SdhE from Sphingomonadales is an FAD assembly factor, a small protein that helps attach the flavin cofactor to succinate dehydrogenase. The site considered here spans several helices and their neighboring loops, mixing charged side chains with exposed hydrophobic ones.

The target sequence: MNDNDSPAHRLARMKFRAWHRGTREADYMIGCFFDTRHAGWDAAALDWFERLLEEDDVDIMAWALGTQPVPAAFEGPEMDAMRRLDYVDIPR

The starting binder, an antibody Fv: VH: QVQLVQSGAEVKKPGSSVKVSCKASGYSFRKLAIHWVRQAPGQGLEWMGEIFIAIGDTDYNQRFKGRVTITADESTSTAYMELSSLRSEDTAVYYCARYDYSEGVNKLIWGQGTLVTVSS VL: DIVMTQTPLSLSVTPGQPASISCRSSQSLDDDYSPTKLHWYLQKPGQSPQLLIYEASNRLSGVPDRFSGSGSGTDFTLKISRVEAEDVGVYYCMQDKRDSLTFGQGTKLEIK

The two are predicted to dock like this:
Amino acid sequence: MNDNDSPAHRLARMKFRAWHRGTREADYMIGCFFDTRHAGWDAAALDWFERLLEEDDVDIMAWALGTQPVPAAFEGPEMDAMRRLDYVDIPR
Amino acid sequence: QVQLVQSGAEVKKPGSSVKVSCKASGYSFRKLAIHWVRQAPGQGLEWMGEIFIAIGDTDYNQRFKGRVTITADESTSTAYMELSSLRSEDTAVYYCARYDYSEGVNKLIWGQGTLVTVSS
Amino acid sequence: DIVMTQTPLSLSVTPGQPASISCRSSQSLDDDYSPTKLHWYLQKPGQSPQLLIYEASNRLSGVPDRFSGSGSGTDFTLKISRVEAEDVGVYYCMQDKRDSLTFGQGTKLEIK
């Protein structure tokens, strides 16, 4: 393993990836979710989010908005929280 | 399935204002942006601005600075675009649009358009 | 602001012949961590615009394979290998890289 896998570097990569999805809607949904929730996550929740970041934004958005069913691999309390959509905060 | 239904056509005098409504149905109205785009007769599509509805945050095309106001009413799932100080050049079809994620791609879903005619 | 410039603004094509539409952006539409933010729409007479090609080169499901998109950076192309009567309308490139949506001027395709 290398030094890039330290807890601090992992969080920095996750934050960067969450905020660099490429559209304002996806950035705000995924980025705001990470920023508002990650401090309360245990290791399993962090692993869940890191796996989520590998998925296409259109799928993530569809799951969060309820327009497509959530795959079994992503079901759980973190997806339930993401689907509440109460964490979007758009900086001015 | 998201649908966007707009208010009807309007005829206006120069110097007046117009307010076009866009009612959304389907999944969460609050967490997504509504965009406004206009199209003058025989011309292309021109983005006017957007609103992120849950927090009321707006962003405007600078060409319309000071003349366009975009608002939303969450209780009725309706966005509004008001254009003031109308000129004949503002004669156009005005569209609302939003992204739809239900088909595995992000594509714009458009309202039916509202013709606004400005004539002296 | 990102400015999108289409050429030509008008095409008149014999059925069965190819057509090519160019789109240039004033800034790169590539991103290291996301797909290229360039899309092609067709507005048929009397209709709202409909998506054809997303992220420069991907055909939306149901779009005929005679349509193809290519390009990167600031230069993009839509090609129709054999134009059919149903392809009549106005073609727009559109960018949605962050801050705003911006459309090209449109290319009107007609059958001669």

Residues are numbered sequentially along each chain, not by an antibody scheme. Every structure and outcome below came from prediction, and none was measured. Each step was compared with the parent sequence, meaning the best design up to that point.

The first step, S to R at light-chain position 34 in CDR-L1, left predicted binding about the same. The serine had only grazed target R21 and G22. The arginine hydrogen-bonded to the backbone of target H20 and R21, but also brought its positive charge close to that of R21, which may have canceled the benefit. The serine stayed.

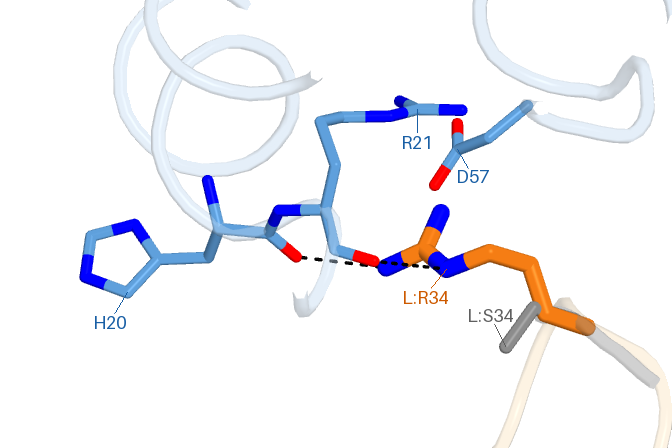
Light-chain S to R at position 34 near target H20, R21 and D57, with the old binder laid onto the new pose, the old side chain gray, the new one orange and target residues blue. These views use one predicted model apiece and draw its polar contacts as dashes; the description keeps to bonds found in a majority of the models.

Changing S to G at heavy-chain position 28, in CDR-H1, was predicted to boost binding greatly. The serine had brushed target L85, while the glycine made no lasting contact. Among the shifts elsewhere, heavy-chain Y101 gained a backbone hydrogen bond to target T67, and heavy-chain K31 lost its bond to the backbone of target L85. Glycine's flexibility may have let the loop settle differently, though the contacts alone did not explain so large a gain. The change was carried forward.

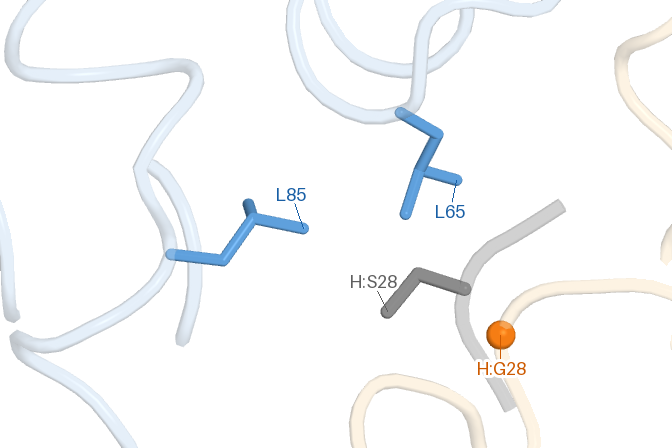
Heavy-chain S to G at position 28, with target L65 and L85.

The next step paired Y to R at heavy-chain position 99 (CDR-H3) with K to S at light-chain position 97 (CDR-L3), and together they were predicted to stabilize the complex. The arginine lay against target T23, as the tyrosine had, and added a salt bridge to target E25. The light-chain position hardly met the target in either form. The salt bridge was a plausible cause, but this step could not separate the two changes. Both entered the parent sequence.

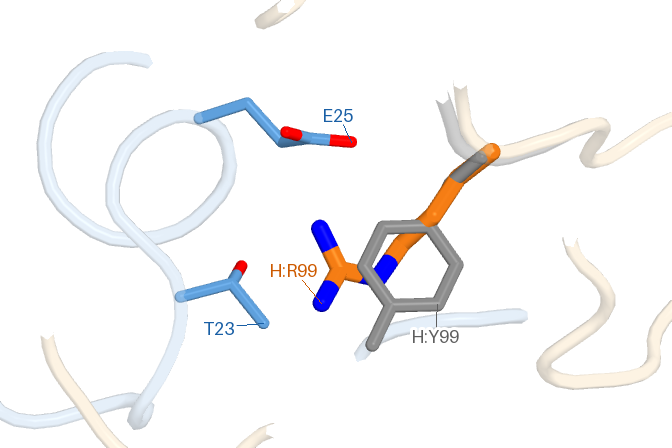
Heavy-chain Y to R at position 99, with target T23 and E25.

N to R at heavy-chain position 106, in CDR-H3, made no appreciable difference to predicted binding. Both side chains rested on target V58, and the new charge found no partner. The change was not kept.

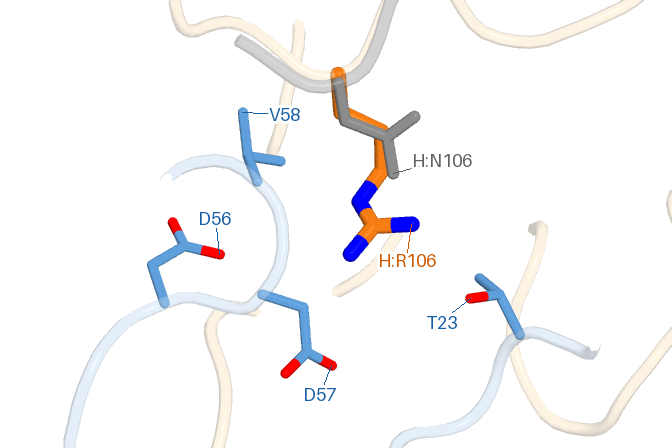
Heavy-chain N to R at position 106, with target T23, D56, D57 and V58.

When that same change was combined with D to G at light-chain position 99, in CDR-L3, predicted stability again held level. The glycine formed a backbone hydrogen bond with target G22, where the aspartate had only skimmed target R24, while the arginine's contact with target V58 became faint. Neither change was adopted.

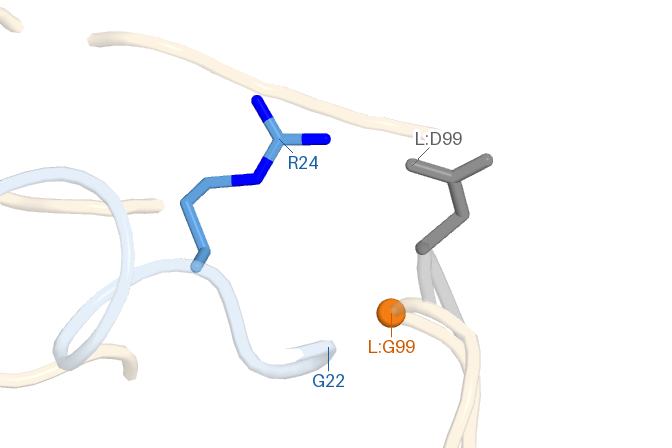
Light-chain D to G at position 99, with target G22 and R24.

Changing R back to Y at heavy-chain position 99 was predicted to destabilize the complex severely. No reliable pose emerged, so there were no new contacts to read. Because light-chain S97 remained, this step isolated the arginine's importance and suggested that its salt bridge to target E25, which tyrosine cannot form, helped anchor the binder. The arginine stayed.

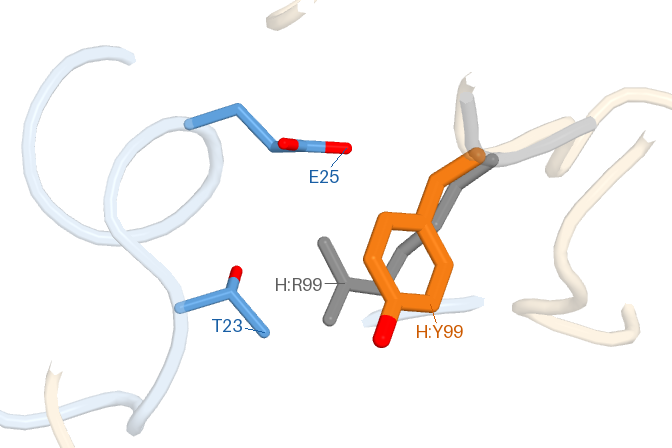
Heavy-chain R to Y at position 99, laid onto the earlier design's pose, with target T23 and E25.

Y to V at heavy-chain position 101, also in CDR-H3, was predicted to diminish binding sharply. The tyrosine had stretched across target V58, M61, A62 and L65 while hydrogen-bonding to target E25. Valine kept part of that hydrophobic contact and the backbone bond to target T67, but reached neither E25 nor L65. The position seemed to need both length and a polar tip, and the tyrosine was retained.

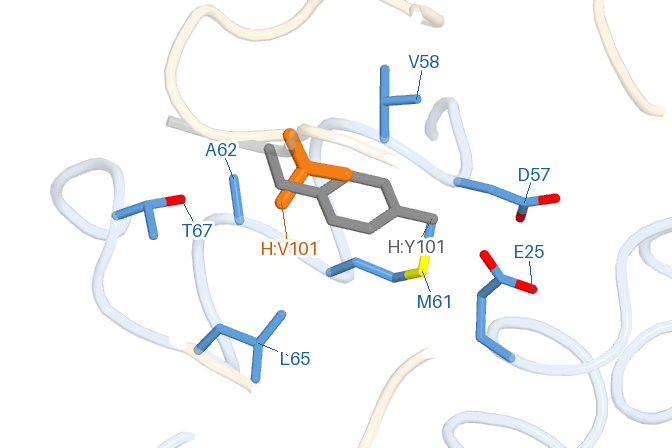
Heavy-chain Y to V at position 101, with target E25, V58, M61, A62, L65 and T67.

In CDR-H1, K to V at heavy-chain position 31 was predicted to boost binding. The lysine had touched target L65, L85 and V88 and formed a salt bridge with target D89. Valine kept only the V88 contact, and heavy-chain F52 now reached V88 too. A compact nonpolar residue may have suited this hydrophobic patch better than a long charged one, even at the cost of a salt bridge. The valine joined the parent sequence.

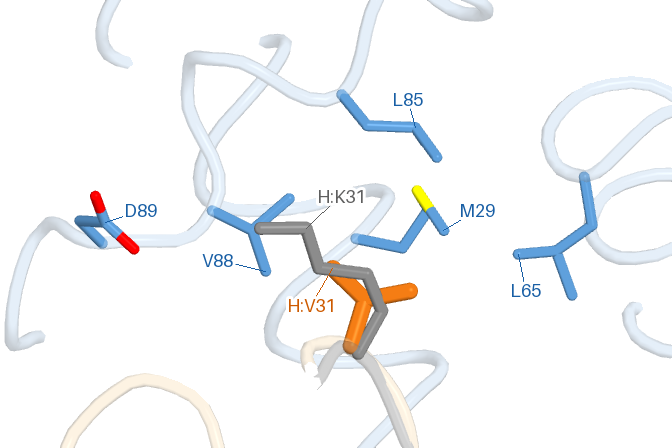
Heavy-chain K to V at position 31, with target L65, L85, V88 and D89.

One residue along, L to R at heavy-chain position 32 was predicted to destabilize the complex greatly. The leucine had nestled against target E25 and L65, whereas the arginine variant could not be placed with confidence. A bulky charged group probably fitted poorly beside L65, despite the nearby glutamate. The change was dropped.

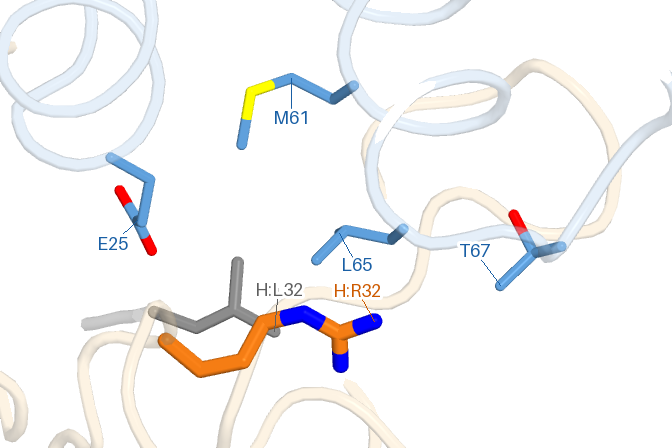
Heavy-chain L to R at position 32, with target E25, M61, L65 and T67.

At the same position, L to F was predicted to diminish binding, though less severely. The ring still met target E25 and L65, but heavy-chain S102 lost its backbone hydrogen bond to target Q68 and leaned on target T67 instead. The extra bulk may have nudged CDR-H3 aside. Leucine remained.

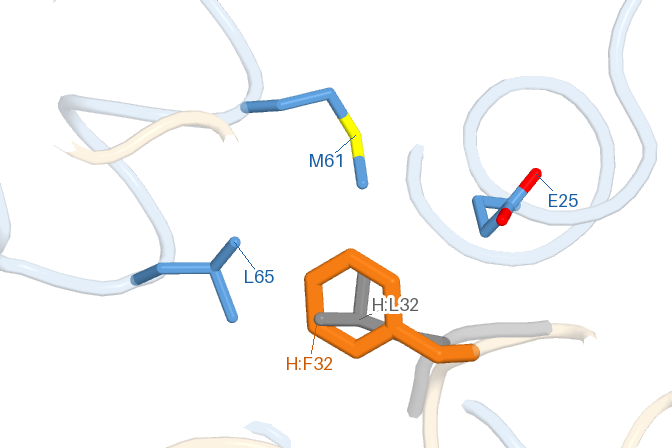
Heavy-chain L to F at position 32, with target E25, M61 and L65.

A charge reversal in CDR-H2, E to R at heavy-chain position 50, was predicted to leave binding essentially unchanged. A salt bridge with target R24 gave way to two neighboring positive charges, and heavy-chain D59 lost its own bridge to R24. The contacts did not explain why this was tolerated. The parent sequence kept its glutamate.

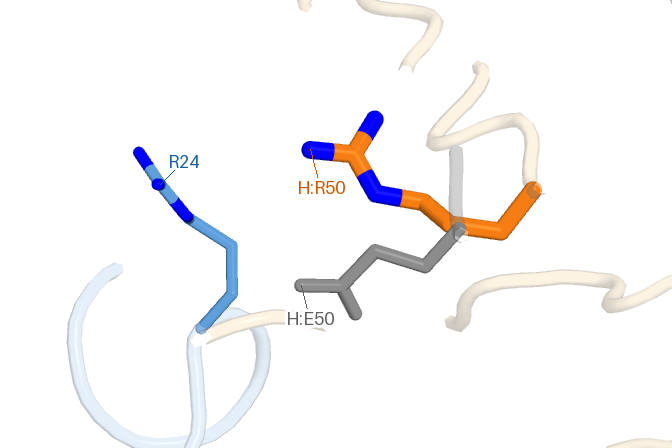
Heavy-chain E to R at position 50, with target R24.

Y to R at heavy-chain position 101, together with R to Y at light-chain position 98 in CDR-L3, was predicted to diminish binding drastically. Beforehand, heavy-chain Y101 had covered the target's hydrophobic helix face, and light-chain R98 had shared a backbone hydrogen bond with target G22. Afterward there was no dependable pose. Losing the tyrosine was a likely contributor, given the valine result, but neither change was tested alone. Both were discarded.

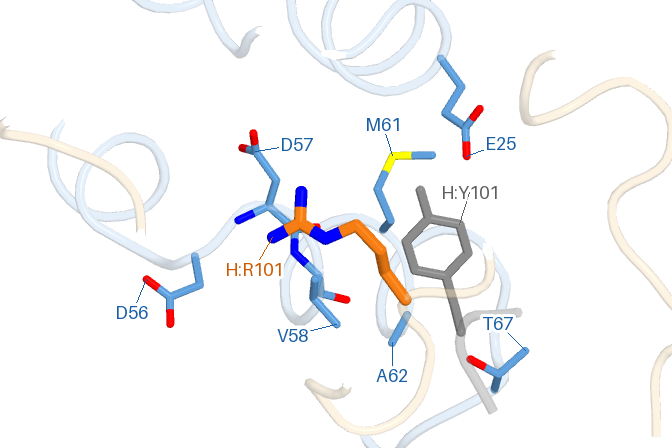
Heavy-chain Y to R at position 101, laid onto the earlier design's pose, with target E25, V58, M61, A62 and T67.

With F to K at heavy-chain position 52, in CDR-H2, the complex was predicted to be destabilized. The ring had fitted among target R24, E25, Y28 and V88. Lysine still lay along R24 and Y28 and hydrogen-bonded to the backbone of V88, but a thin chain apparently could not replace a broad aromatic face. Phenylalanine stayed.

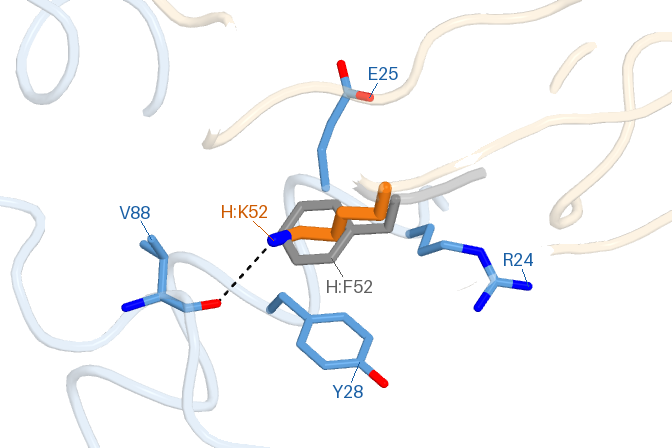
Heavy-chain F to K at position 52, with target R24, E25, Y28 and V88.

Combining F to R at heavy-chain position 52 with P to L at light-chain position 35, in CDR-L1, was predicted to destabilize the complex strongly. The arginine made the same contacts as the lysine, while the leucine all but lost the proline's contact with target D56. Packing also loosened at heavy-chain E50, Y101 and N106. The loss could not be apportioned between the changes, and neither was kept.

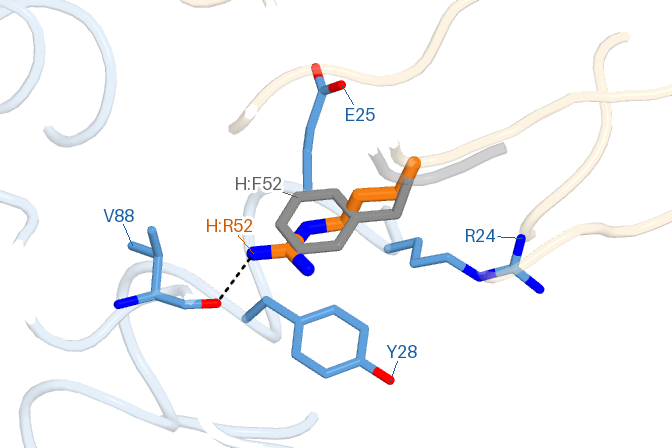
Heavy-chain F to R at position 52, with target R24, E25, Y28 and V88.

D to T at heavy-chain position 57, in CDR-H2, was predicted to diminish binding. The aspartate had held target R24 by a salt bridge and target Y28 by a hydrogen bond. Threonine instead hydrogen-bonded to target D89 and touched target I90, while heavy-chain R30 lost its salt bridge to D89. The new contacts seemed a poor trade, and the aspartate remained.

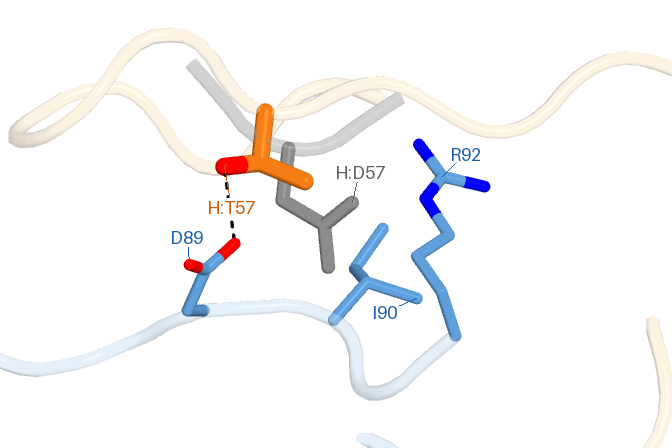
Heavy-chain D to T at position 57, with the old binder laid onto the new pose beside target D89, I90 and R92.

The best design overall carried S to G at position 28, K to V at position 31 and Y to R at position 99 in the heavy chain, plus K to S at light-chain position 97. Together these were predicted to boost binding greatly over the start.

Its sequence: VH: QVQLVQSGAEVKKPGSSVKVSCKASGYGFRVLAIHWVRQAPGQGLEWMGEIFIAIGDTDYNQRFKGRVTITADESTSTAYMELSSLRSEDTAVYYCARRDYSEGVNKLIWGQGTLVTVSS VL: DIVMTQTPLSLSVTPGQPASISCRSSQSLDDDYSPTKLHWYLQKPGQSPQLLIYEASNRLSGVPDRFSGSGSGTDFTLKISRVEAEDVGVYYCMQDSRDSLTFGQGTKLEIK

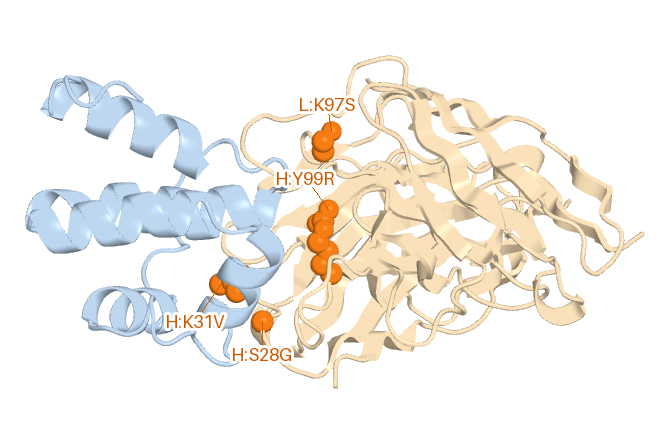
The whole final complex, with the target pale blue, the binder pale orange and the side chains that differ from the start as orange spheres.

The predictions favored an interface carried mainly by the heavy chain and centered on target E25. That glutamate was best met by an arginine at heavy-chain position 99 and a tyrosine at 101, which also covered the target helix from V58 to L65. Around target R24 and Y28, they favored an aromatic ring at heavy-chain position 52 and a carboxylate at 57. In CDR-H1, they preferred glycine at 28, a small hydrophobic residue at 31 facing target V88, and leucine at 32 against target L65.

Heavy-chain positions 50 and 106 and light-chain positions 34 and 99 tolerated the changes tried, without gain. The things to avoid, by these predictions, all lay in the heavy chain: extra bulk at 32, a positive side chain in place of the ring at 52, loss of the charge at 57 or 99, and loss of the tyrosine at 101.